The target was a DUF4143 domain-containing protein from Cyclonatronum, possibly a single domain of it.

Target sequence: MKKATPSQKKVLSQLIFIESFNTLMSETGLQRGELRDDLIQLINADFIHVFEPATFRQVYAYDSDRLDLFCFRATSRGLAQR

Starting minibinder sequence: SEALERLVELGDELFYHINKMIEKGDNKKELAKTKREIVKLGFKLYLGIKNGEFTEKDKEDFVKVIKKLVKKVEDDPEALKKANEILELV

Computed backbone of the complex, before any changes:
């Protein structure tokens, strides 16, 4: 993906600071599946990174069907999509 | 910029502690509302600085909401510490 979609930009606007899947769902109004798909594409584009909520450590291996267990933060490249 | 990167680091640490407070139910609704304001105003401030569109009003608005948060986290020393570090940065 070369550019973020409108729903993905809505997600990115919530991620200047680290944020959980559940909060993203409530703040964007996206359904679980919509948010999951947007997050997968944003991760693959390097527009966001994935973090373990207990430690702040970035994770690089995760089950894409369990993104609800993680937190996210936009990269500089992702924030530029605005 | 080093200042923007430091702001993001402090914000992440602050939000870690705020999220723990919200999970425990400590003033959950008001704390969640203030957190949303911080995200919105922090994003505006970040983009303003990055794009050269920064205003003193954007800074003042962000500082105001962080000071509001300080009152809500007075009993959590880790959250209070990070909120104050953000105020010193900006």
């Amino acid at each position: 993906m070369k550019k973020a979609t409108p729903s993905q930009k809505k997600v990115l606007s919530q991620l200047i600071f680290i944020e959980s899947f559940n909060t993203l769902m409530s703040e964007t109004g996206l359904q679980r599946g919509e948010l999951r798909d947007d997050l997968i594409q944003l991760i693959n584009a390097d527009f966001i990174h994935v973090f373990e909520p207990a430690t702040f450590r970035q994770v690089y291996a995760y089950d894409s069907d369990r993104l609800d267990l993680f937190c996210f933060r936009a990269t500089s490249r992702g924030l530029a999509q605005r | 910029s080093e200042a923007l990167e430091r702001l993001v680091e402090l914000g992440d640490e602050l939000f870690y502690h705020i999220n723990k407070m919200i999970e425990k139910g400590d003033n959950k609704k008001e704390l969640a509302k203030t957190k949303r304001e911080i995200v919105k105003l922090g994003f505006k401030l970040y983009l303003g600085i990055k794009n050269g569109e920064f205003t003193e009003k954007d800074k003042e608005d962000f500082v105001k909401v962080i000071k509001k948060l300080v009152k809500k986290v007075e009993d959590d020393p880790e959250a209070l510490k990070k909120a104050n570090e953000i105020l010193e940065l900006v």

All structures and changes in binding described here came from computation, not from measurement.

## Candidate 1: G42->L

In this binder, G42->L was predicted to reduce binding. G42, on the binder's second helix, had only grazed target I16, and with leucine there the complex could not be modelled reliably. The surrounding side chains may have left too little room for a larger residue. The starting design remained the parent sequence.

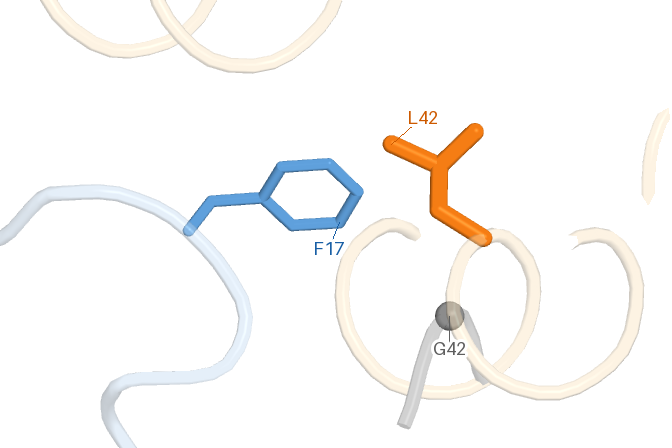
G42->L near target F17, with the old side chain in gray, the new one in orange and target residues in blue. Here and below, any dashes link polar atoms that lie close in one sampled model; only those that persist from model to model count as bonds in the text.

## Candidate 2: F43->R

With F43->R in place, the binder was predicted to far outperform the parent sequence. On helix 2, F43 had rested against target S13, I16, L79 and R82, of which arginine kept only S13 and I16. Elsewhere, binder D12, V39 and L47 gained packing against target F56, I16 and L79, respectively. Exchanging a rigid ring for a flexible side chain may have let both helices settle more closely. The mutation was carried forward.

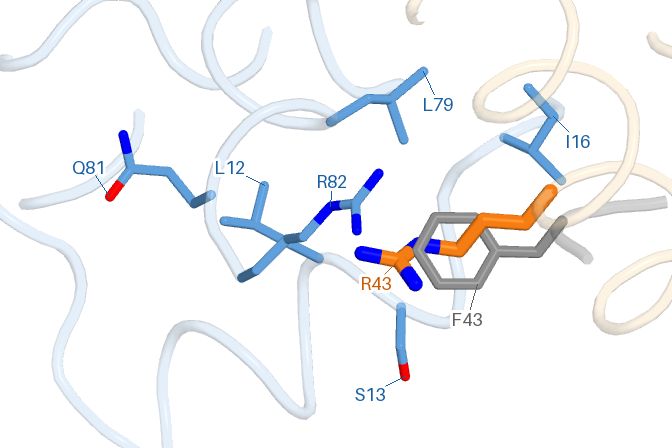
F43->R among target L12, S13, I16, L79, Q81 and R82.

## Candidate 3: L7->V

L7->V in the binder was expected to lower affinity for the target sharply. L7, on helix 1, had packed against target F17, which the shorter valine scarcely reached. New hydrogen bonds, from binder R43 to the target Q81 backbone and from binder Y46 to target S76, apparently did not compensate for the thinner hydrophobic cover on that ring. L7 was retained.

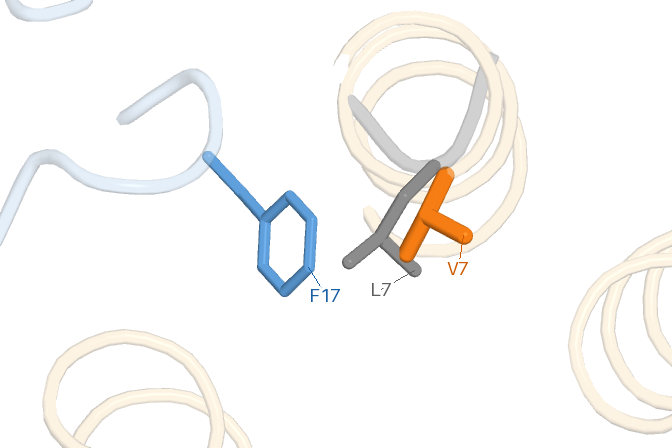
L7->V beside target F17.

## Candidate 4: L7->Y, R43->Y, Y46->H, N51->R

Together, L7->Y, R43->Y, Y46->H and N51->R were predicted to reduce binding greatly. In the parent sequence, L7 had met target F17. Along helix 2, R43 had lain against target S13 and I16, Y46 against target I16 and L79, and N51 just within reach of target R82. No dependable binding arrangement emerged for the variant. Returning an aromatic ring to position 43 may have undone the earlier gain, but no mutation could be blamed individually, and none was kept.

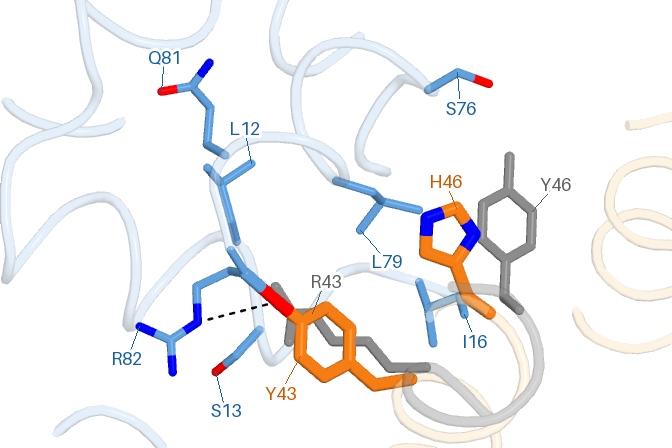
R43->Y and Y46->H, with target residues including S13, I16, S76 and L79.

## Candidate 5: G42->L

With G42->L in place, now alongside R43, the binder far outperformed the parent sequence in the prediction. Where glycine had only brushed target I16, leucine packed against target F17, and the binder shifted on the target. On helix 1, D12 gained packing with target F17, Y16 reached target T55, and K20 formed a hydrogen bond to the target A54 backbone. In exchange, binder D12 stopped packing against target F56 and R73, and binder K35 lost its salt bridge to target E19.

The same mutation had been unfavorable in candidate 1, where the only difference was phenylalanine at position 43. Leucine therefore seemed to depend on its neighbor, perhaps because arginine permitted a shift that the ring obstructed. G42->L joined the parent sequence.

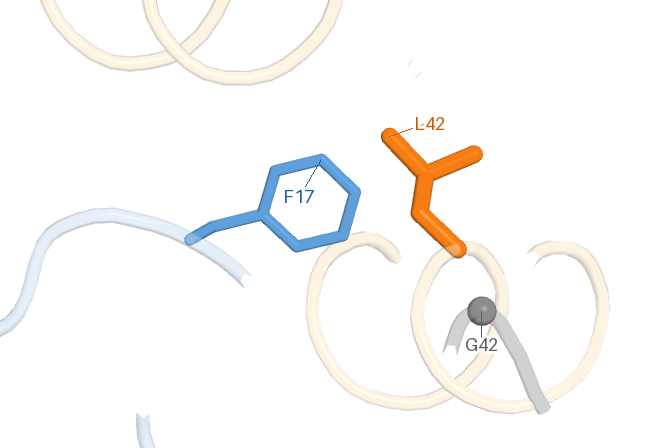
G42->L next to target F17.

## Candidate 6: F15->M, Y16->R, N19->D, K40->R

The combination of F15->M, Y16->R, N19->D and K40->R was expected to lower affinity substantially. On helix 1, methionine lost the packing of F15 against target F17, arginine kept the contact of Y16 with target F56 but not T55, and aspartate lost the light touch of N19 on F56. Position 40, on helix 2, made no lasting contact in either form. The hydrogen bond from binder K20 to target A54 also disappeared. Loss of the aromatic side chains was a plausible cause, though it was not isolated, and the set was dropped.

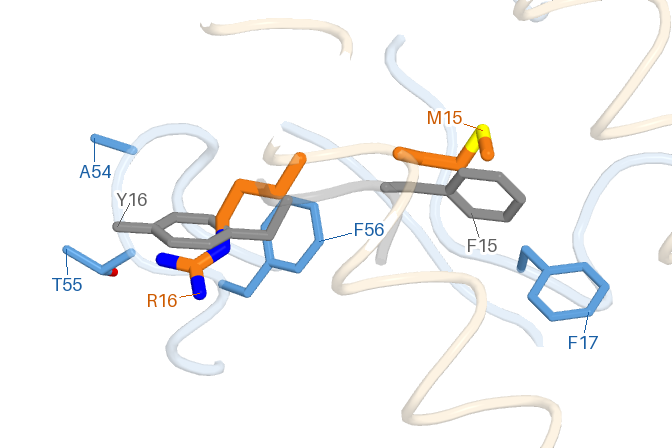
Y16->R and F15->M with target F17, A54, T55 and F56.

## Candidate 7: G25->S, N27->D, G48->S, V65->S

In this binder, G25->S, N27->D, G48->S and V65->S together boosted predicted binding. Positions 25 and 27 lay in a loop, 48 in helix 2 and 65 in helix 3. None engaged the target consistently before or after mutation, so the contacts did not explain the gain. All four were carried forward as a group.

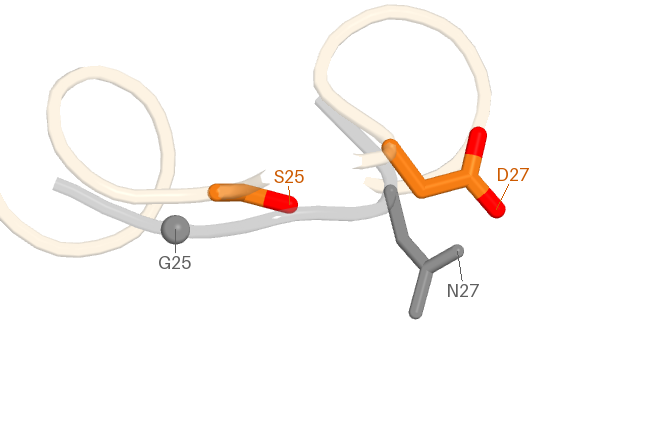
G25->S and N27->D, with no target residue near enough to be drawn.

## Candidate 8: R43->E

With R43->E in place, the binder was predicted to fall far short of the parent sequence. By this stage, R43 hydrogen-bonded to the backbone and side chain of target Q14, packed against target Q14, I16 and F17, and formed a salt bridge with target E19. Glutamate preserved only the packing against I16 and F17.

The likely cost was replacing a positive hydrogen-bond donor with a negative group near the acidic E19. New salt bridges from binder R36 and K40 to target E27 did not offset it, and R43 stayed.

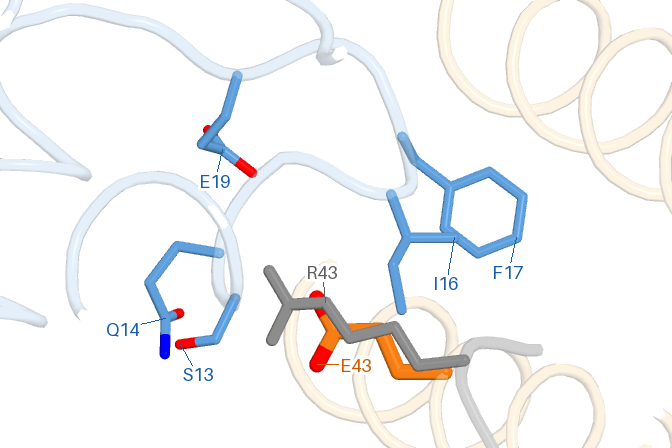
R43->E among target S13, Q14, I16, F17 and E19.

## Candidate 9: D12->L, Y16->F, K20->D, R36->A

Introducing D12->L, Y16->F, K20->D and R36->A was expected to lower affinity severely. Binder D12 had packed against target F17 and I18, hydrogen-bonded to the I18 backbone and paired with target R73. Binder Y16 had covered target T55 and F56, while binder K20 bonded to the target A54 backbone and binder R36 paired with target E19. The variant could not be placed with confidence, possibly because so much polar anchoring was removed at once. The parent sequence was unchanged.

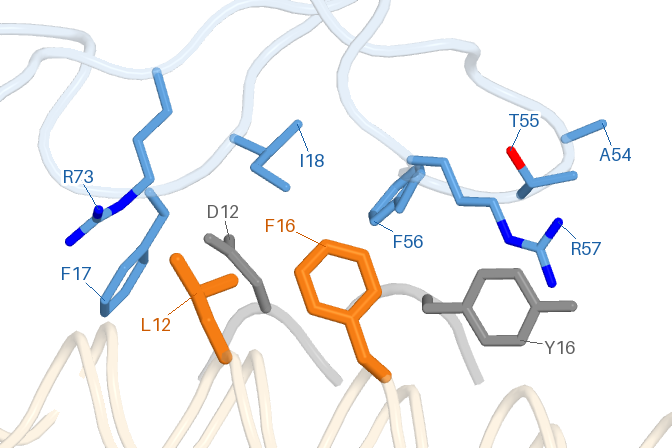
D12->L and Y16->F, with target residues including F17, I18, T55, F56 and R73.

## Candidate 10: R36->V

In this binder, R36->V alone was predicted to reduce binding greatly. R36, on helix 2, had formed a salt bridge with target E19, which a short, uncharged valine could not replace, and the variant had no well-defined position on the target. This suggested that the charge pair mattered even with binder R43 also engaging E19, although valine's weaker preference for helices might have contributed. R36 was retained.

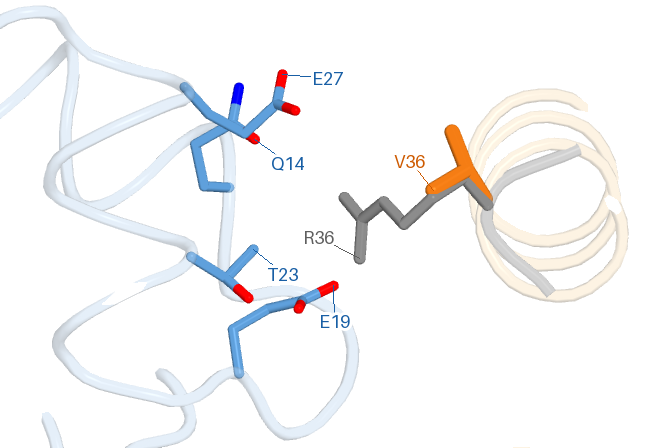
R36->V laid onto the parent's pose, with target Q14, E19, T23 and E27.

## Candidate 11: L7->V, F15->Y, Y46->E, L47->H

With L7->V, F15->Y, Y46->E and L47->H in place, the binder was predicted to underperform the parent sequence by a wide margin. Binder F15 had packed against target F17, which binder L7 now only skimmed. On helix 2, Y46 and L47 had covered target I16, with Y46 extending to target L79. The modelled complex became uncertain, plausibly because more polar side chains suited this hydrophobic surface poorly. None of the mutations was adopted.

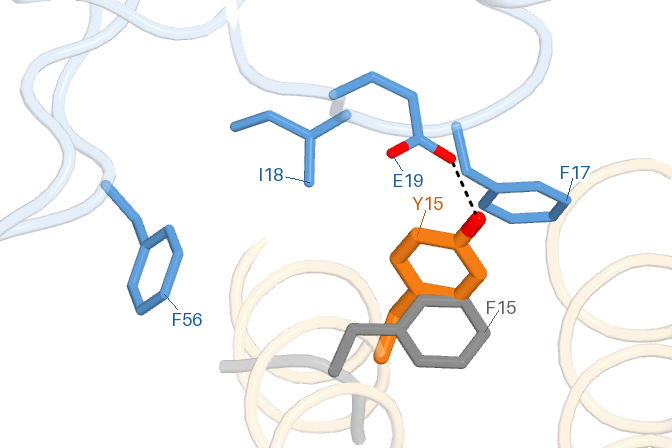
F15->Y near target F17, I18, E19 and F56.

## Candidate 12: G11->N, D12->N, Y16->E, L47->R

G11->N, D12->N, Y16->E and L47->R in the binder were expected to lower affinity steeply. On helix 1, G11 had sat at the edge of target F17, D12 had engaged target F17, I18 and R73, and Y16 had lain over target T55 and F56. Binder L47 had met target I16. No reliable complex was obtained. Neutralizing the partner of R73 and putting charges at packing positions could each have hurt, and the set was discarded.

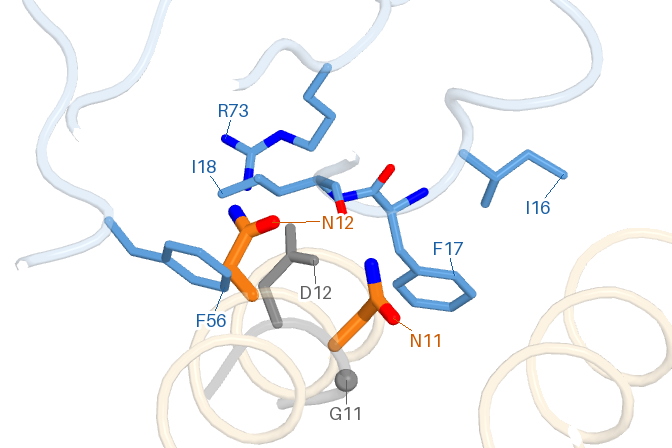
D12->N and G11->N overlaid on the parent's pose, with target I16, F17, I18, F56 and R73.

## Candidate 13: V8->T, G11->S, N19->D, L42->E

In this binder, V8->T, G11->S, N19->D and L42->E greatly reduced computed binding. Binder V8 had packed against target R73 and binder L42 against target F17, while binder G11 and N19 lightly touched target F17 and F56, respectively. The variant's placement was unresolved. Burying a glutamate against the F17 ring seemed the likeliest penalty, but its effect was not separated from the others. The parent sequence stood.

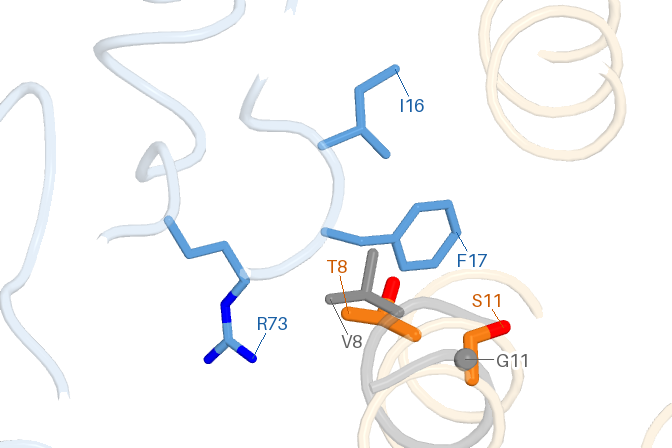
V8->T and G11->S superimposed on the parent's pose, with target I16, F17 and R73.

## Candidate 14: D12->L, F15->L, K20->R, R43->I

Carrying D12->L, F15->L, K20->R and R43->I, the binder was predicted to perform far below the parent sequence. Binder D12 had supplied polar links to target I18 and R73, and binder R43 to target Q14 and E19, which aliphatic side chains could not reproduce. The milder mutations affected binder F15, against target F17, and binder K20, at the target A54 backbone. No convincing binding geometry remained, perhaps because both helices lost polar anchors. These mutations were not kept.

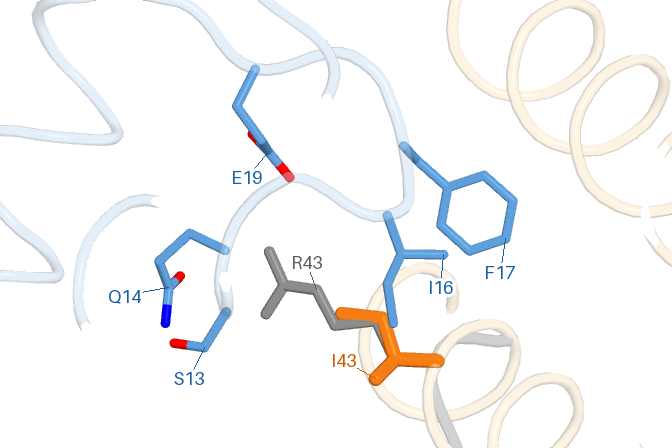
R43->I laid onto the parent's pose, with target S13, Q14, I16, F17 and E19.

## Candidate 15: Y46->I

Y46->I in the binder was expected to lower affinity for the target. From helix 2, tyrosine had spanned target I16 and L79, whereas isoleucine reached only I16. Binder V8 also moved its packing from target R73 to target F17. Hydrophobic character alone appeared insufficient here without the reach of the ring, and Y46 stayed.

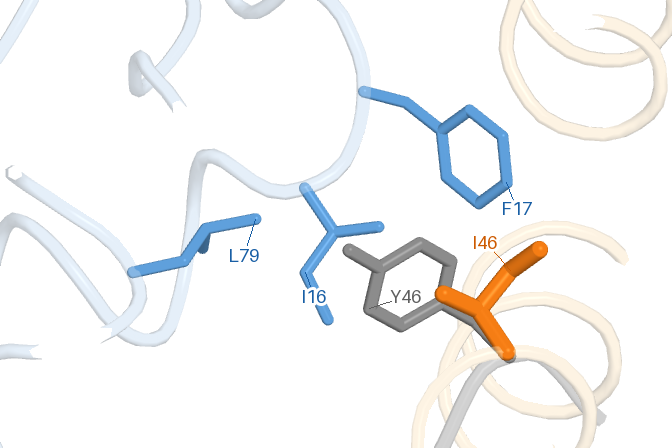
Y46->I beside target I16, F17 and L79.

## Candidate 16: D12->S

In this binder, D12->S was predicted to reduce binding. Serine on helix 1 kept the packing and backbone hydrogen bond with target I18 and picked up target F56, but lost the contact with target F17 and the salt bridge to target R73.

Binder L7 and E13 gained packing against target F17 and F56, respectively, and binder Y16 moved from target T55 to P53. On helix 2, R36 lost its salt bridge to target E19, and R43 its bond to the target Q14 backbone. Aspartate may thus have helped align the whole interface, and it was retained.

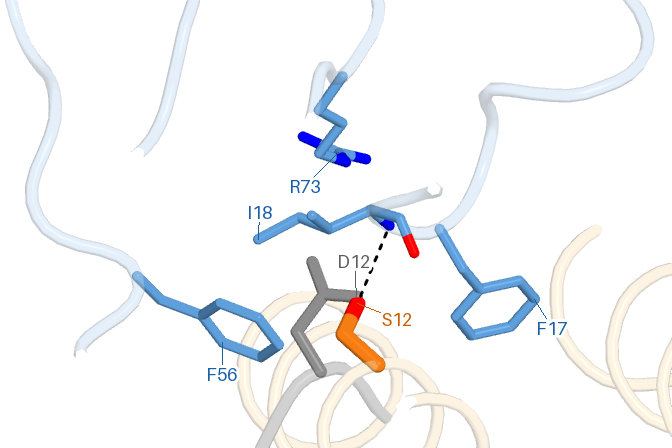
D12->S with target F17, I18, F56 and R73.

## Candidate 17: V8->I

With V8->I in place, the binder was predicted to roughly match the parent sequence. Both side chains packed from helix 1 against target R73, so the extra carbon seemed to be tolerated without adding anything useful. V8 was kept.

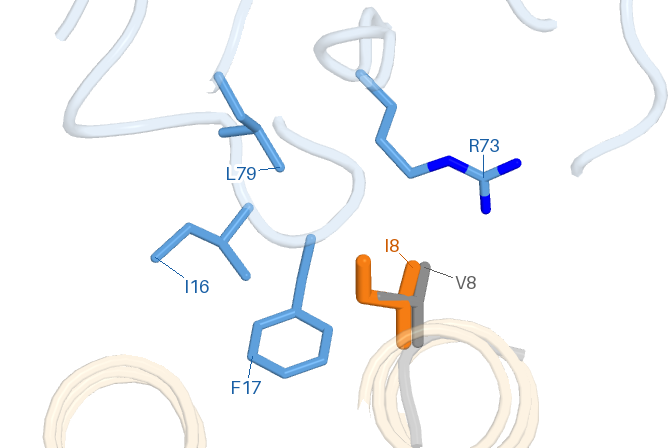
V8->I near target I16, F17, R73 and L79.

## The resulting design

The best design was candidate 7, which combined F43->R and G42->L with G25->S, N27->D, G48->S and V65->S. Its predicted binding was far better than that of the starting design, and its interface was modelled with confidence.

Final sequence: SEALERLVELGDELFYHINKMIEKSDDKKELAKTKREIVKLLRKLYLSIKNGEFTEKDKEDFVKSIKKLVKKVEDDPEALKKANEILELV

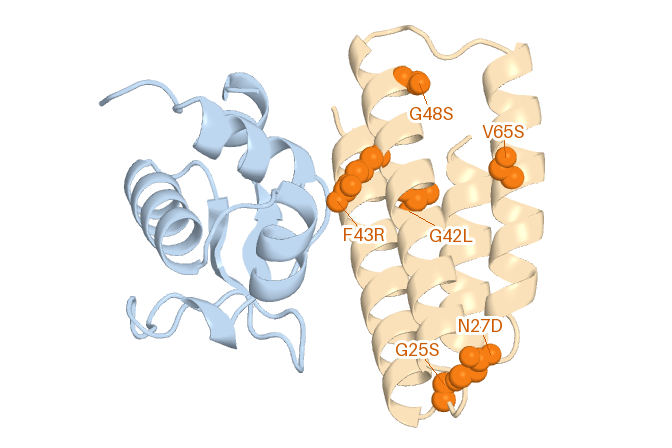
The whole final complex, with the target in pale blue, the binder in pale orange and side chains that differ from the start as orange spheres.

## What the predictions favored

The predictions favored hydrophobic cover over target I16 and F17. Binder F15 and L42 packed against F17, while binder Y46 and L47 covered I16, with the tyrosine ring also reaching target L79. Leucine at binder position 42 helped beside R43 but hurt beside F43, so those positions were best chosen together. Binder Y16 extended the packing to target T55 and F56, and binder position 8 accepted valine or isoleucine against target R73.

Around that patch, the preferred side chains matched the target's charges and exposed backbone. Binder position 12 favored aspartate for target R73 and I18, position 43 arginine for target Q14 and E19, and position 36 another arginine for E19. Binder K20 added a bond to the target A54 backbone, although, like binder F15, Y16 and L47, it was never mutated alone.

The changes to avoid, on these predictions, were removing the charge at binder position 12 or 36, reversing it at 43, and shortening Y46 or L7, the latter tested alone only before the binder shifted. Combinations that put polar or charged side chains at the hydrophobic packing positions were also consistently disfavored.